Nanobody replacements against a Nonomuraea PH domain-containing protein

How does a binder cover a surface that is partly greasy and partly charged? The target, a PH domain-containing protein from Nonomuraea, offers strands rich in small and medium nonpolar side chains, bordered by polar loops and a helix bearing basic residues. A nanobody must bury the nonpolar patches without stranding polar groups away from water. None of these nanobodies has been made or assayed, so every structure and outcome is a prediction.

Target sequence: MSLVLNPVWWDQGRPGPVAMGALIATDRLLSYVTNEETVFTLARADIRASWRPLRVDLTGAGRRFRLRFLPPGALMRPTGVLQARRKSRALRSWLAATGERPAA

Starting nanobody: QLQLVESGGGLVQAGGSLRLSCTASGSTDLMGWFRQGPGKEREFVASISTKNGQTYYADSVKGRFTISRDNAKNTLYLQMNSLKSEDTAVYYCAAIPSPSNYNGELHWGKGTRVTVSS

Residues are numbered sequentially along each chain, not by an antibody scheme. In the starting model, binder Phe34 and Phe44 rest on target Ile24, binder Glu41 forms a salt bridge with target Arg28, and binder Asp59 hydrogen-bonds to target Thr38. Each mutant is made from, and compared with, the best design so far, initially the starting nanobody.

1. Q: Say whether N103T, in the binder's CDR3 loop, raises predicted binding. A: It doesn't; binding is flat. Asn103 only grazes target Leu5, whereas threonine rests against both Leu5 and Lys87. The added contact brings no clear gain, and the replacement is not kept.

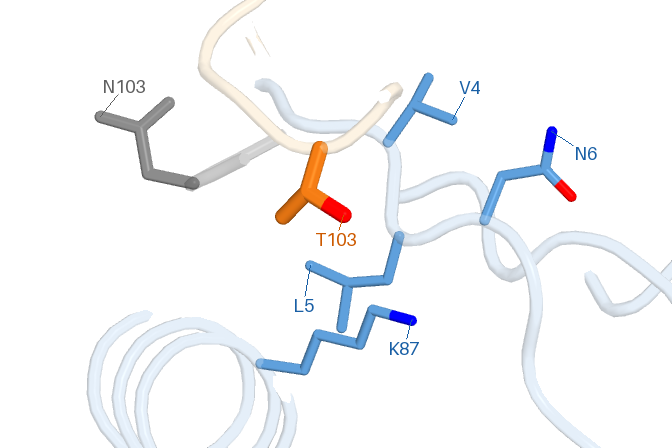
N103T, with the old binder laid onto the new pose, shows the old side chain in gray, the new one in orange, and target Val4, Leu5, Asn6 and Lys87 in blue. In every panel, a dashed line is a polar contact in that particular model; the text goes by what most predictions agree on, which may be fewer bonds.

2. Q: We would like to know whether Y56V, just past CDR2, should be considered a downgrade. A: Yes, a predicted downgrade. Tyr56 lies across target Gly21, Ala22, Val33, Thr34 and Asn35, while the mutant cannot be placed reliably on the target. Valine is probably too short to cover a patch that a flat ring spans easily.

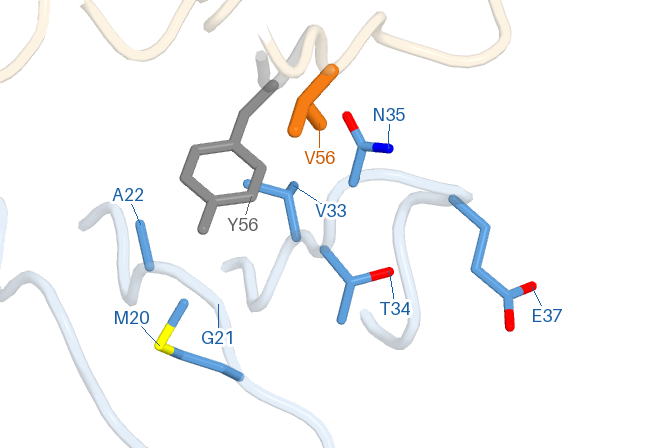
Y56V is shown with target Gly21, Ala22, Val33, Thr34 and Asn35.

3. Q: Does the L106V mutant, altered late in CDR3, show enhanced affinity? A: No, predicted affinity is diminished. Leu106 sits against Val4 on the target's first strand. The mutant has no dependable model, but a side chain one carbon shorter may fail to reach that nonpolar partner.

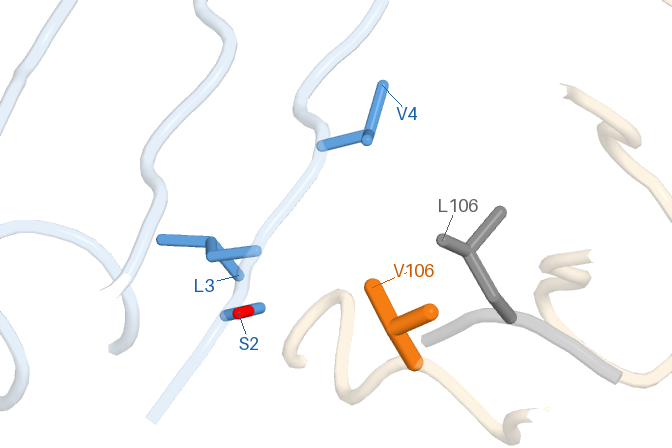
L106V is shown beside target Ser2, Leu3 and Val4.

4. Q: Say whether I96Y, near the start of CDR3, raises predicted binding. A: It doesn't; it lowers it. Ile96 just brushes target Val4, and with tyrosine the arrangement of the complex is uncertain. The larger ring may disturb the base of the loop.

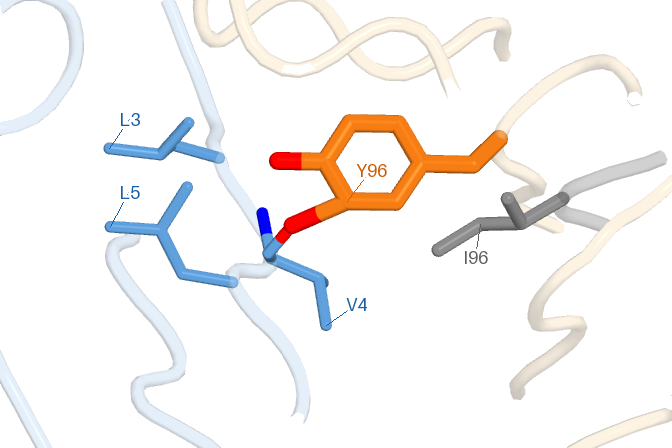
I96Y is shown near target Leu3, Val4 and Leu5.

5. Q: Should Q54N, in CDR2, be considered a downgrade from the best design so far? A: Yes, a computed downgrade. Gln54 makes only glancing contact with target Asn35. Asparagine keeps the amide on a shorter stem and yields no trustworthy complex. So faint a contact does little to explain the loss.

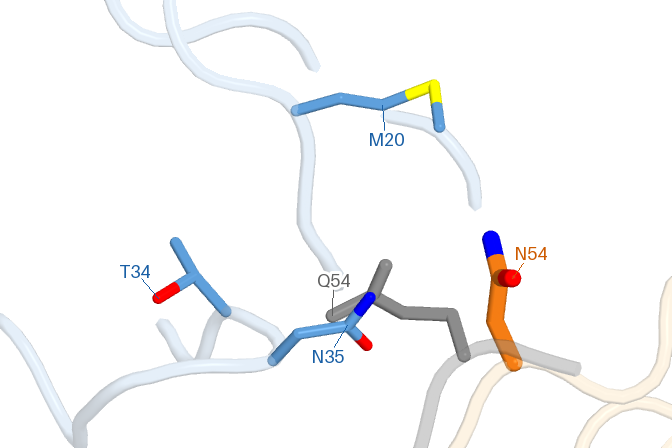
Q54N is shown with target Met20, Thr34 and Asn35.

6. Q: Does the CDR3 mutant Y102V show enhanced affinity? A: No, modelled affinity is diminished. Tyr102 leans on Lys87 of the target helix, and the mutant finds no convincing placement. Valine offers neither a broad face for the lysine's carbon chain nor a polar group, which may account for the result.

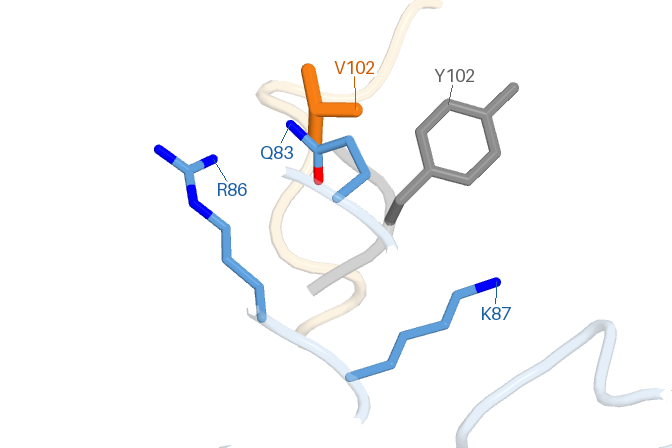
Y102V is laid onto the earlier design's pose, near target Gln83, Arg86 and Lys87.

7. Q: Say whether Q54T raises predicted binding. A: It doesn't; it lowers it. The model is too uncertain to show what becomes of the light contact with target Asn35. Threonine, like asparagine, is polar but smaller than glutamine, suggesting that polarity alone is not enough here.

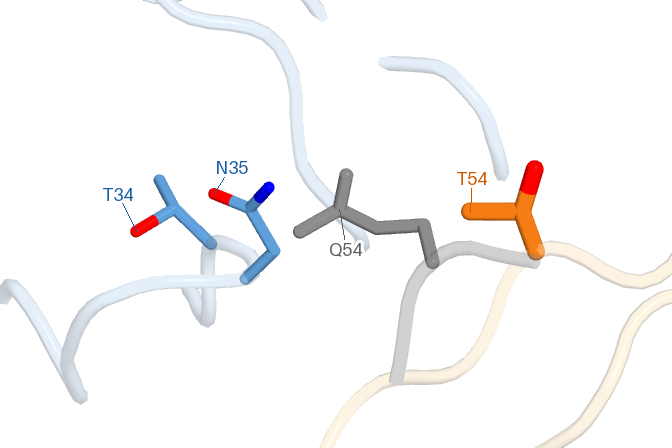
Q54T is shown beside target Thr34 and Asn35.

8. Q: We would like to know whether L106F counts as a downgrade. A: Yes, a predicted downgrade. Leucine's contact with target Val4 gives way to a poorly defined complex. Since valine also loses ground, the position seems to need a particular shape as well as a nonpolar side chain.

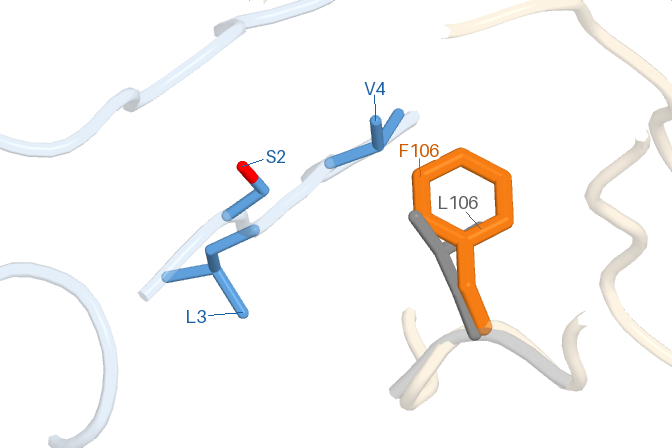
L106F is laid onto the earlier design's pose, beside target Ser2, Leu3 and Val4.

9. Q: Does the I96L mutant show enhanced affinity over the best design so far? A: No, computed affinity is diminished. Isoleucine scarcely meets target Val4, and its isomer gives no reliable placement. With tyrosine also unfavorable, isoleucine's branching near the backbone may help to support CDR3.

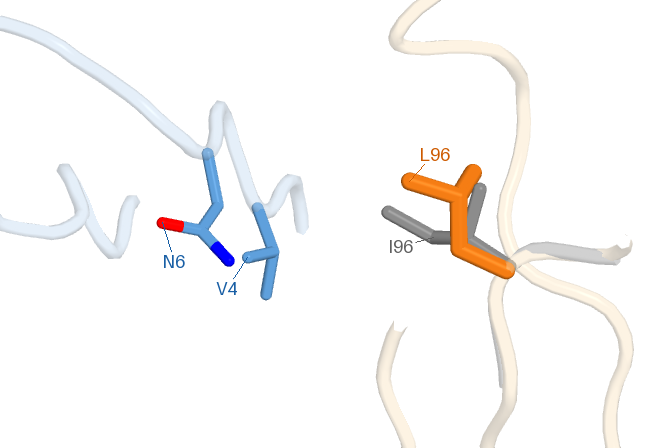
I96L is laid onto the earlier design's pose, near target Val4 and Asn6.

10. Q: Say whether N101W, in CDR3, raises predicted binding. A: It doesn't; it lowers it. Asn101 hydrogen-bonds through its backbone to target Gln83. Tryptophan could in principle keep that bond, but the mutant's position is unresolved. Its bulk may push the loop away from the helix.

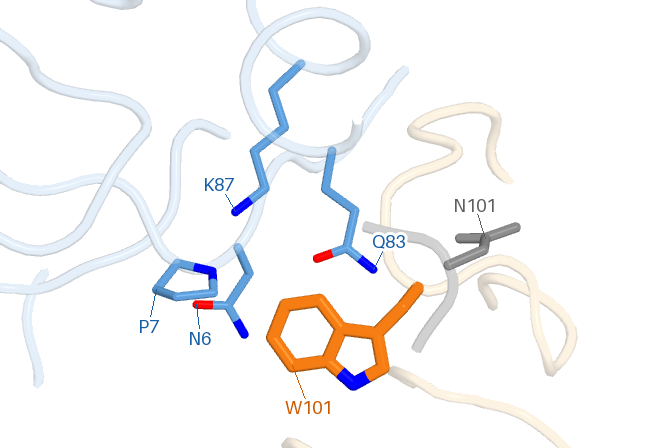
N101W is shown with target Asn6, Pro7, Gln83 and Lys87.

11. Q: Should L30G, in CDR1, be considered a downgrade? A: Yes, a modelled downgrade. Leu30 lightly touches target Val4 and Asn6, and the mutant has no well-defined binding geometry. Glycine removes the side chain and loosens the backbone, and either effect could be responsible.

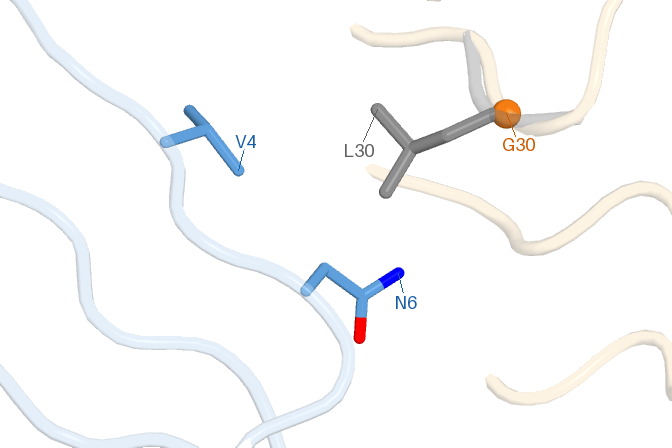
L30G is laid onto the earlier design's pose, near target Val4 and Asn6.

12. Q: Does the Q54L mutant show enhanced affinity? A: No, predicted affinity is comparable. Leucine lacks the amide of Gln54, which grazes target Asn35, but is closer to it in bulk than asparagine or threonine. Size may therefore matter more than polarity, although this complex is also uncertain. The starting nanobody remains the best design so far.

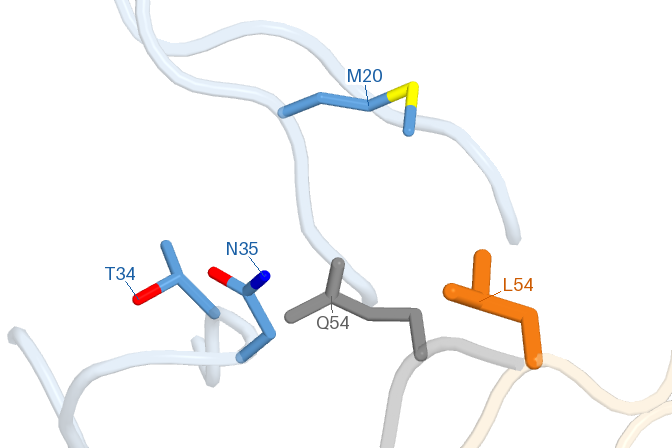
Q54L is shown with target Met20, Thr34 and Asn35.

13. Q: Say whether N103Y raises predicted binding. A: It does. Where asparagine hardly reaches target Leu5, tyrosine settles against Leu5 and the helix residues Arg86 and Ala90. The ring plausibly bridges strand and helix with more surface than threonine can supply. This mutant becomes the best design so far.

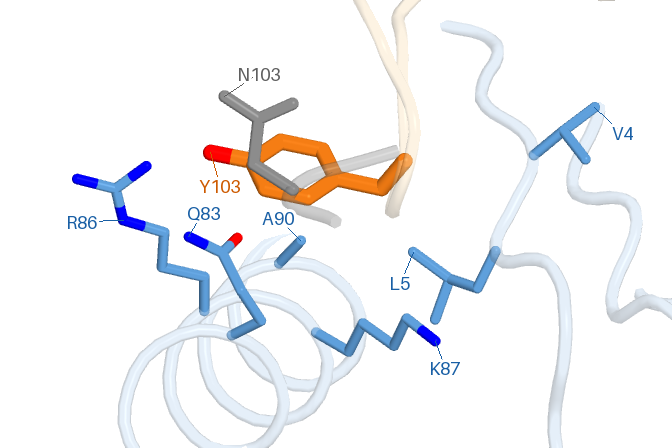
N103Y is shown among target Leu5, Gln83, Arg86, Lys87 and Ala90.

14. Q: With Tyr103 in place, should L106T be considered a downgrade? A: Yes, a large predicted downgrade. Leu106 now rests on target Ser2 and Val4 and shares a backbone-to-backbone hydrogen bond with Ser2. The mutant cannot be positioned with confidence. Short, polar threonine probably sacrifices packing that holds the two backbones together.

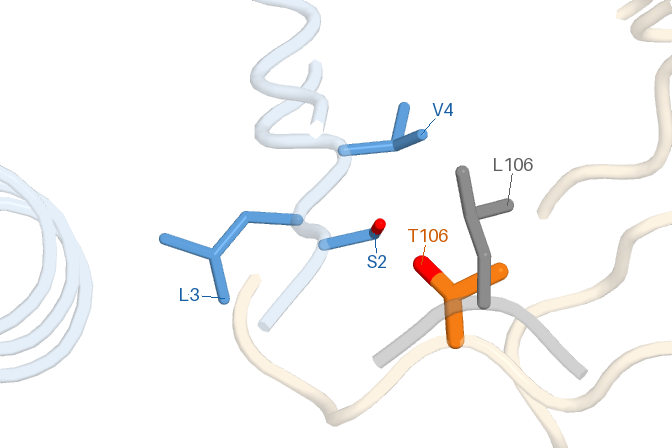
L106T is shown beside target Ser2, Leu3 and Val4.

15. Q: Does L106F enhance affinity in the design carrying Tyr103? A: No, expected affinity is diminished. No credible arrangement replaces leucine's fit against target Ser2 and Val4. Phenylalanine loses in both backgrounds, supporting the inference that its ring is the wrong shape for this spot.

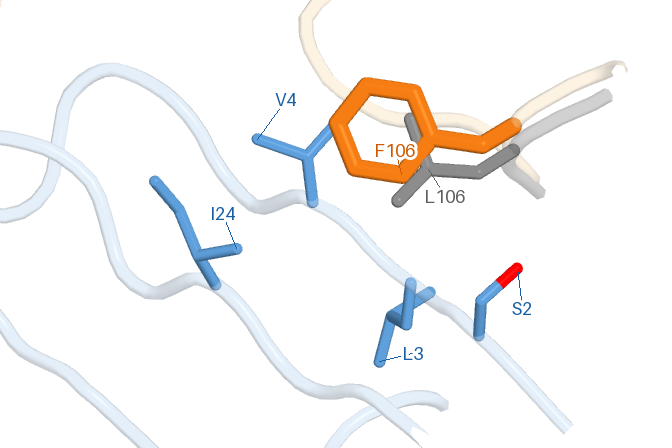
L106F is shown with target Ser2, Leu3, Val4 and Ile24.

16. Q: Say whether Y102D raises predicted binding. A: It does. Tyr102 lies against target Gln83 and Lys87. Aspartate keeps the Lys87 contact and gains a hydrogen bond between its backbone and that of target Asn6. Its charge may suit the basic helix, and it may let the loop settle as valine could not, though valine was tried without Tyr103. Y102D is carried forward with N103Y.

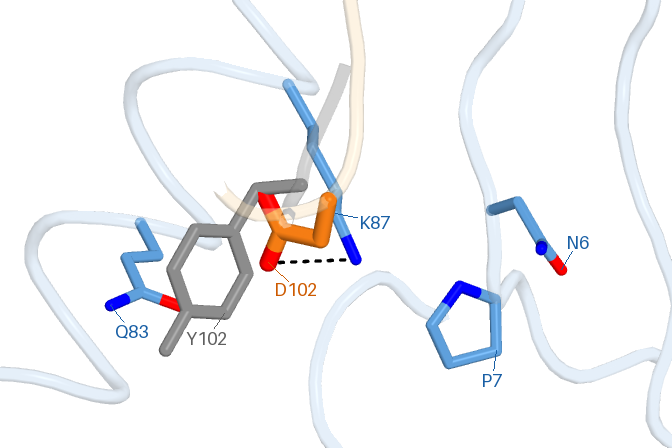
Y102D is shown with target Asn6, Pro7, Gln83 and Lys87.

17. Q: We would like to know whether Y56S is a downgrade from the best design so far. A: Yes, a large computed downgrade. Tyr56 covers target Gly21, Ala22, Val33, Thr34 and Asn35, and now hydrogen-bonds to Asn6. Serine merely skims Val33 and Thr34, and binder Asp102 also loses its contact with target Lys87. As with valine, a small side chain apparently cannot stand in for the ring.

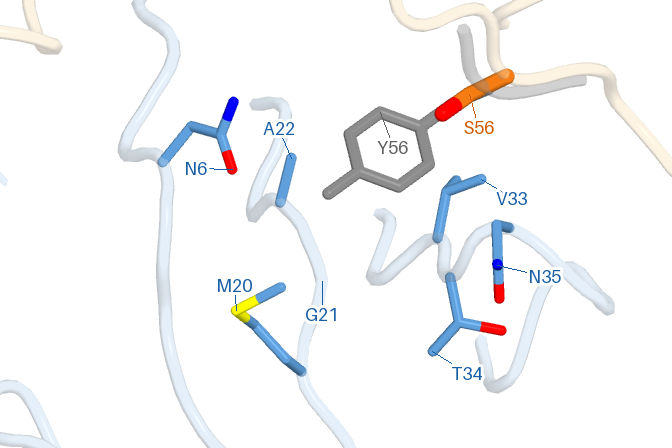
Y56S is shown with target Asn6, Gly21, Ala22, Val33, Thr34 and Asn35.

18. Q: Does the CDR1 mutant D29N show enhanced affinity? A: Yes, predicted affinity is greatly enhanced. Neither residue at position 29 holds a steady contact with the target, so the effect appears indirect. Binder Leu30 gains packing against target Val4, binder Tyr103 gains target Gln83, and binder Asp102 shifts its packing from target Lys87 to Asn6. Removing a negative charge may let the loops seat better, but the contacts do not establish why. The replacement is kept.

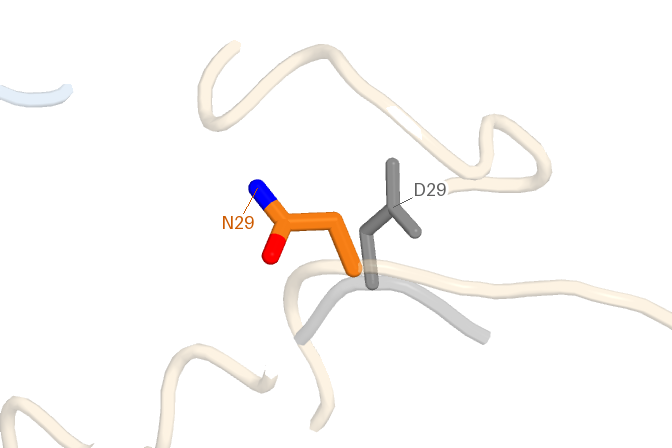
D29N is shown with no target residue close enough to be drawn.

The best design overall combines D29N, Y102D and N103Y. Its interface is confidently modelled, and it is predicted to bind far better than the starting nanobody.

Final sequence: QLQLVESGGGLVQAGGSLRLSCTASGSTNLMGWFRQGPGKEREFVASISTKNGQTYYADSVKGRFTISRDNAKNTLYLQMNSLKSEDTAVYYCAAIPSPSNDYGELHWGKGTRVTVSS

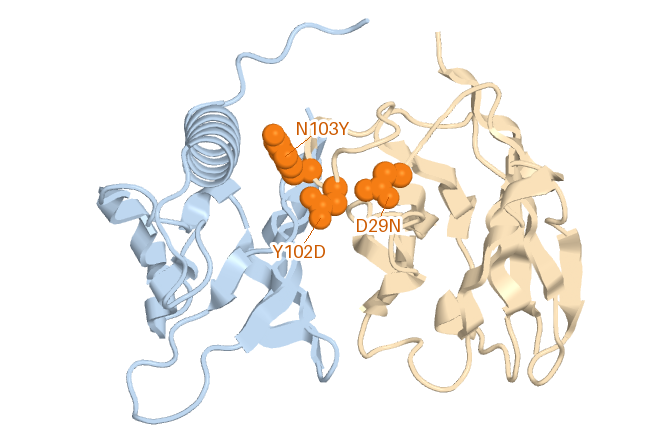
The whole final complex has the target in pale blue, the binder in pale orange, and the side chains that differ from the start as orange spheres.

The predictions favor a binder whose CDR3 runs along the target's first strand, with binder Asp102, Gly104 and Leu106 bonding backbone to backbone with target Asn6, Val4 and Ser2, respectively. They favor aspartate at 102, tyrosine at 103 to join target Leu5 to the helix, and leucine at 106. Away from CDR3, they favor tyrosine at 56 over the patch around target Ala22 and Val33, and neutral asparagine over aspartate at 29. Binder Phe34 and Phe44 on target Ile24, Glu41 on target Arg28 and Asp59 on target Thr38 persist, although no mutant tests them.

The changes to avoid, by these predictions, are shrinking binder Tyr56, making Leu106 smaller or aromatic, and placing valine at 102, tryptophan at 101 or a short polar residue at 54. Binder Leu30 and Ile96 are also best retained, since even a residue with little direct contact can be costly to replace.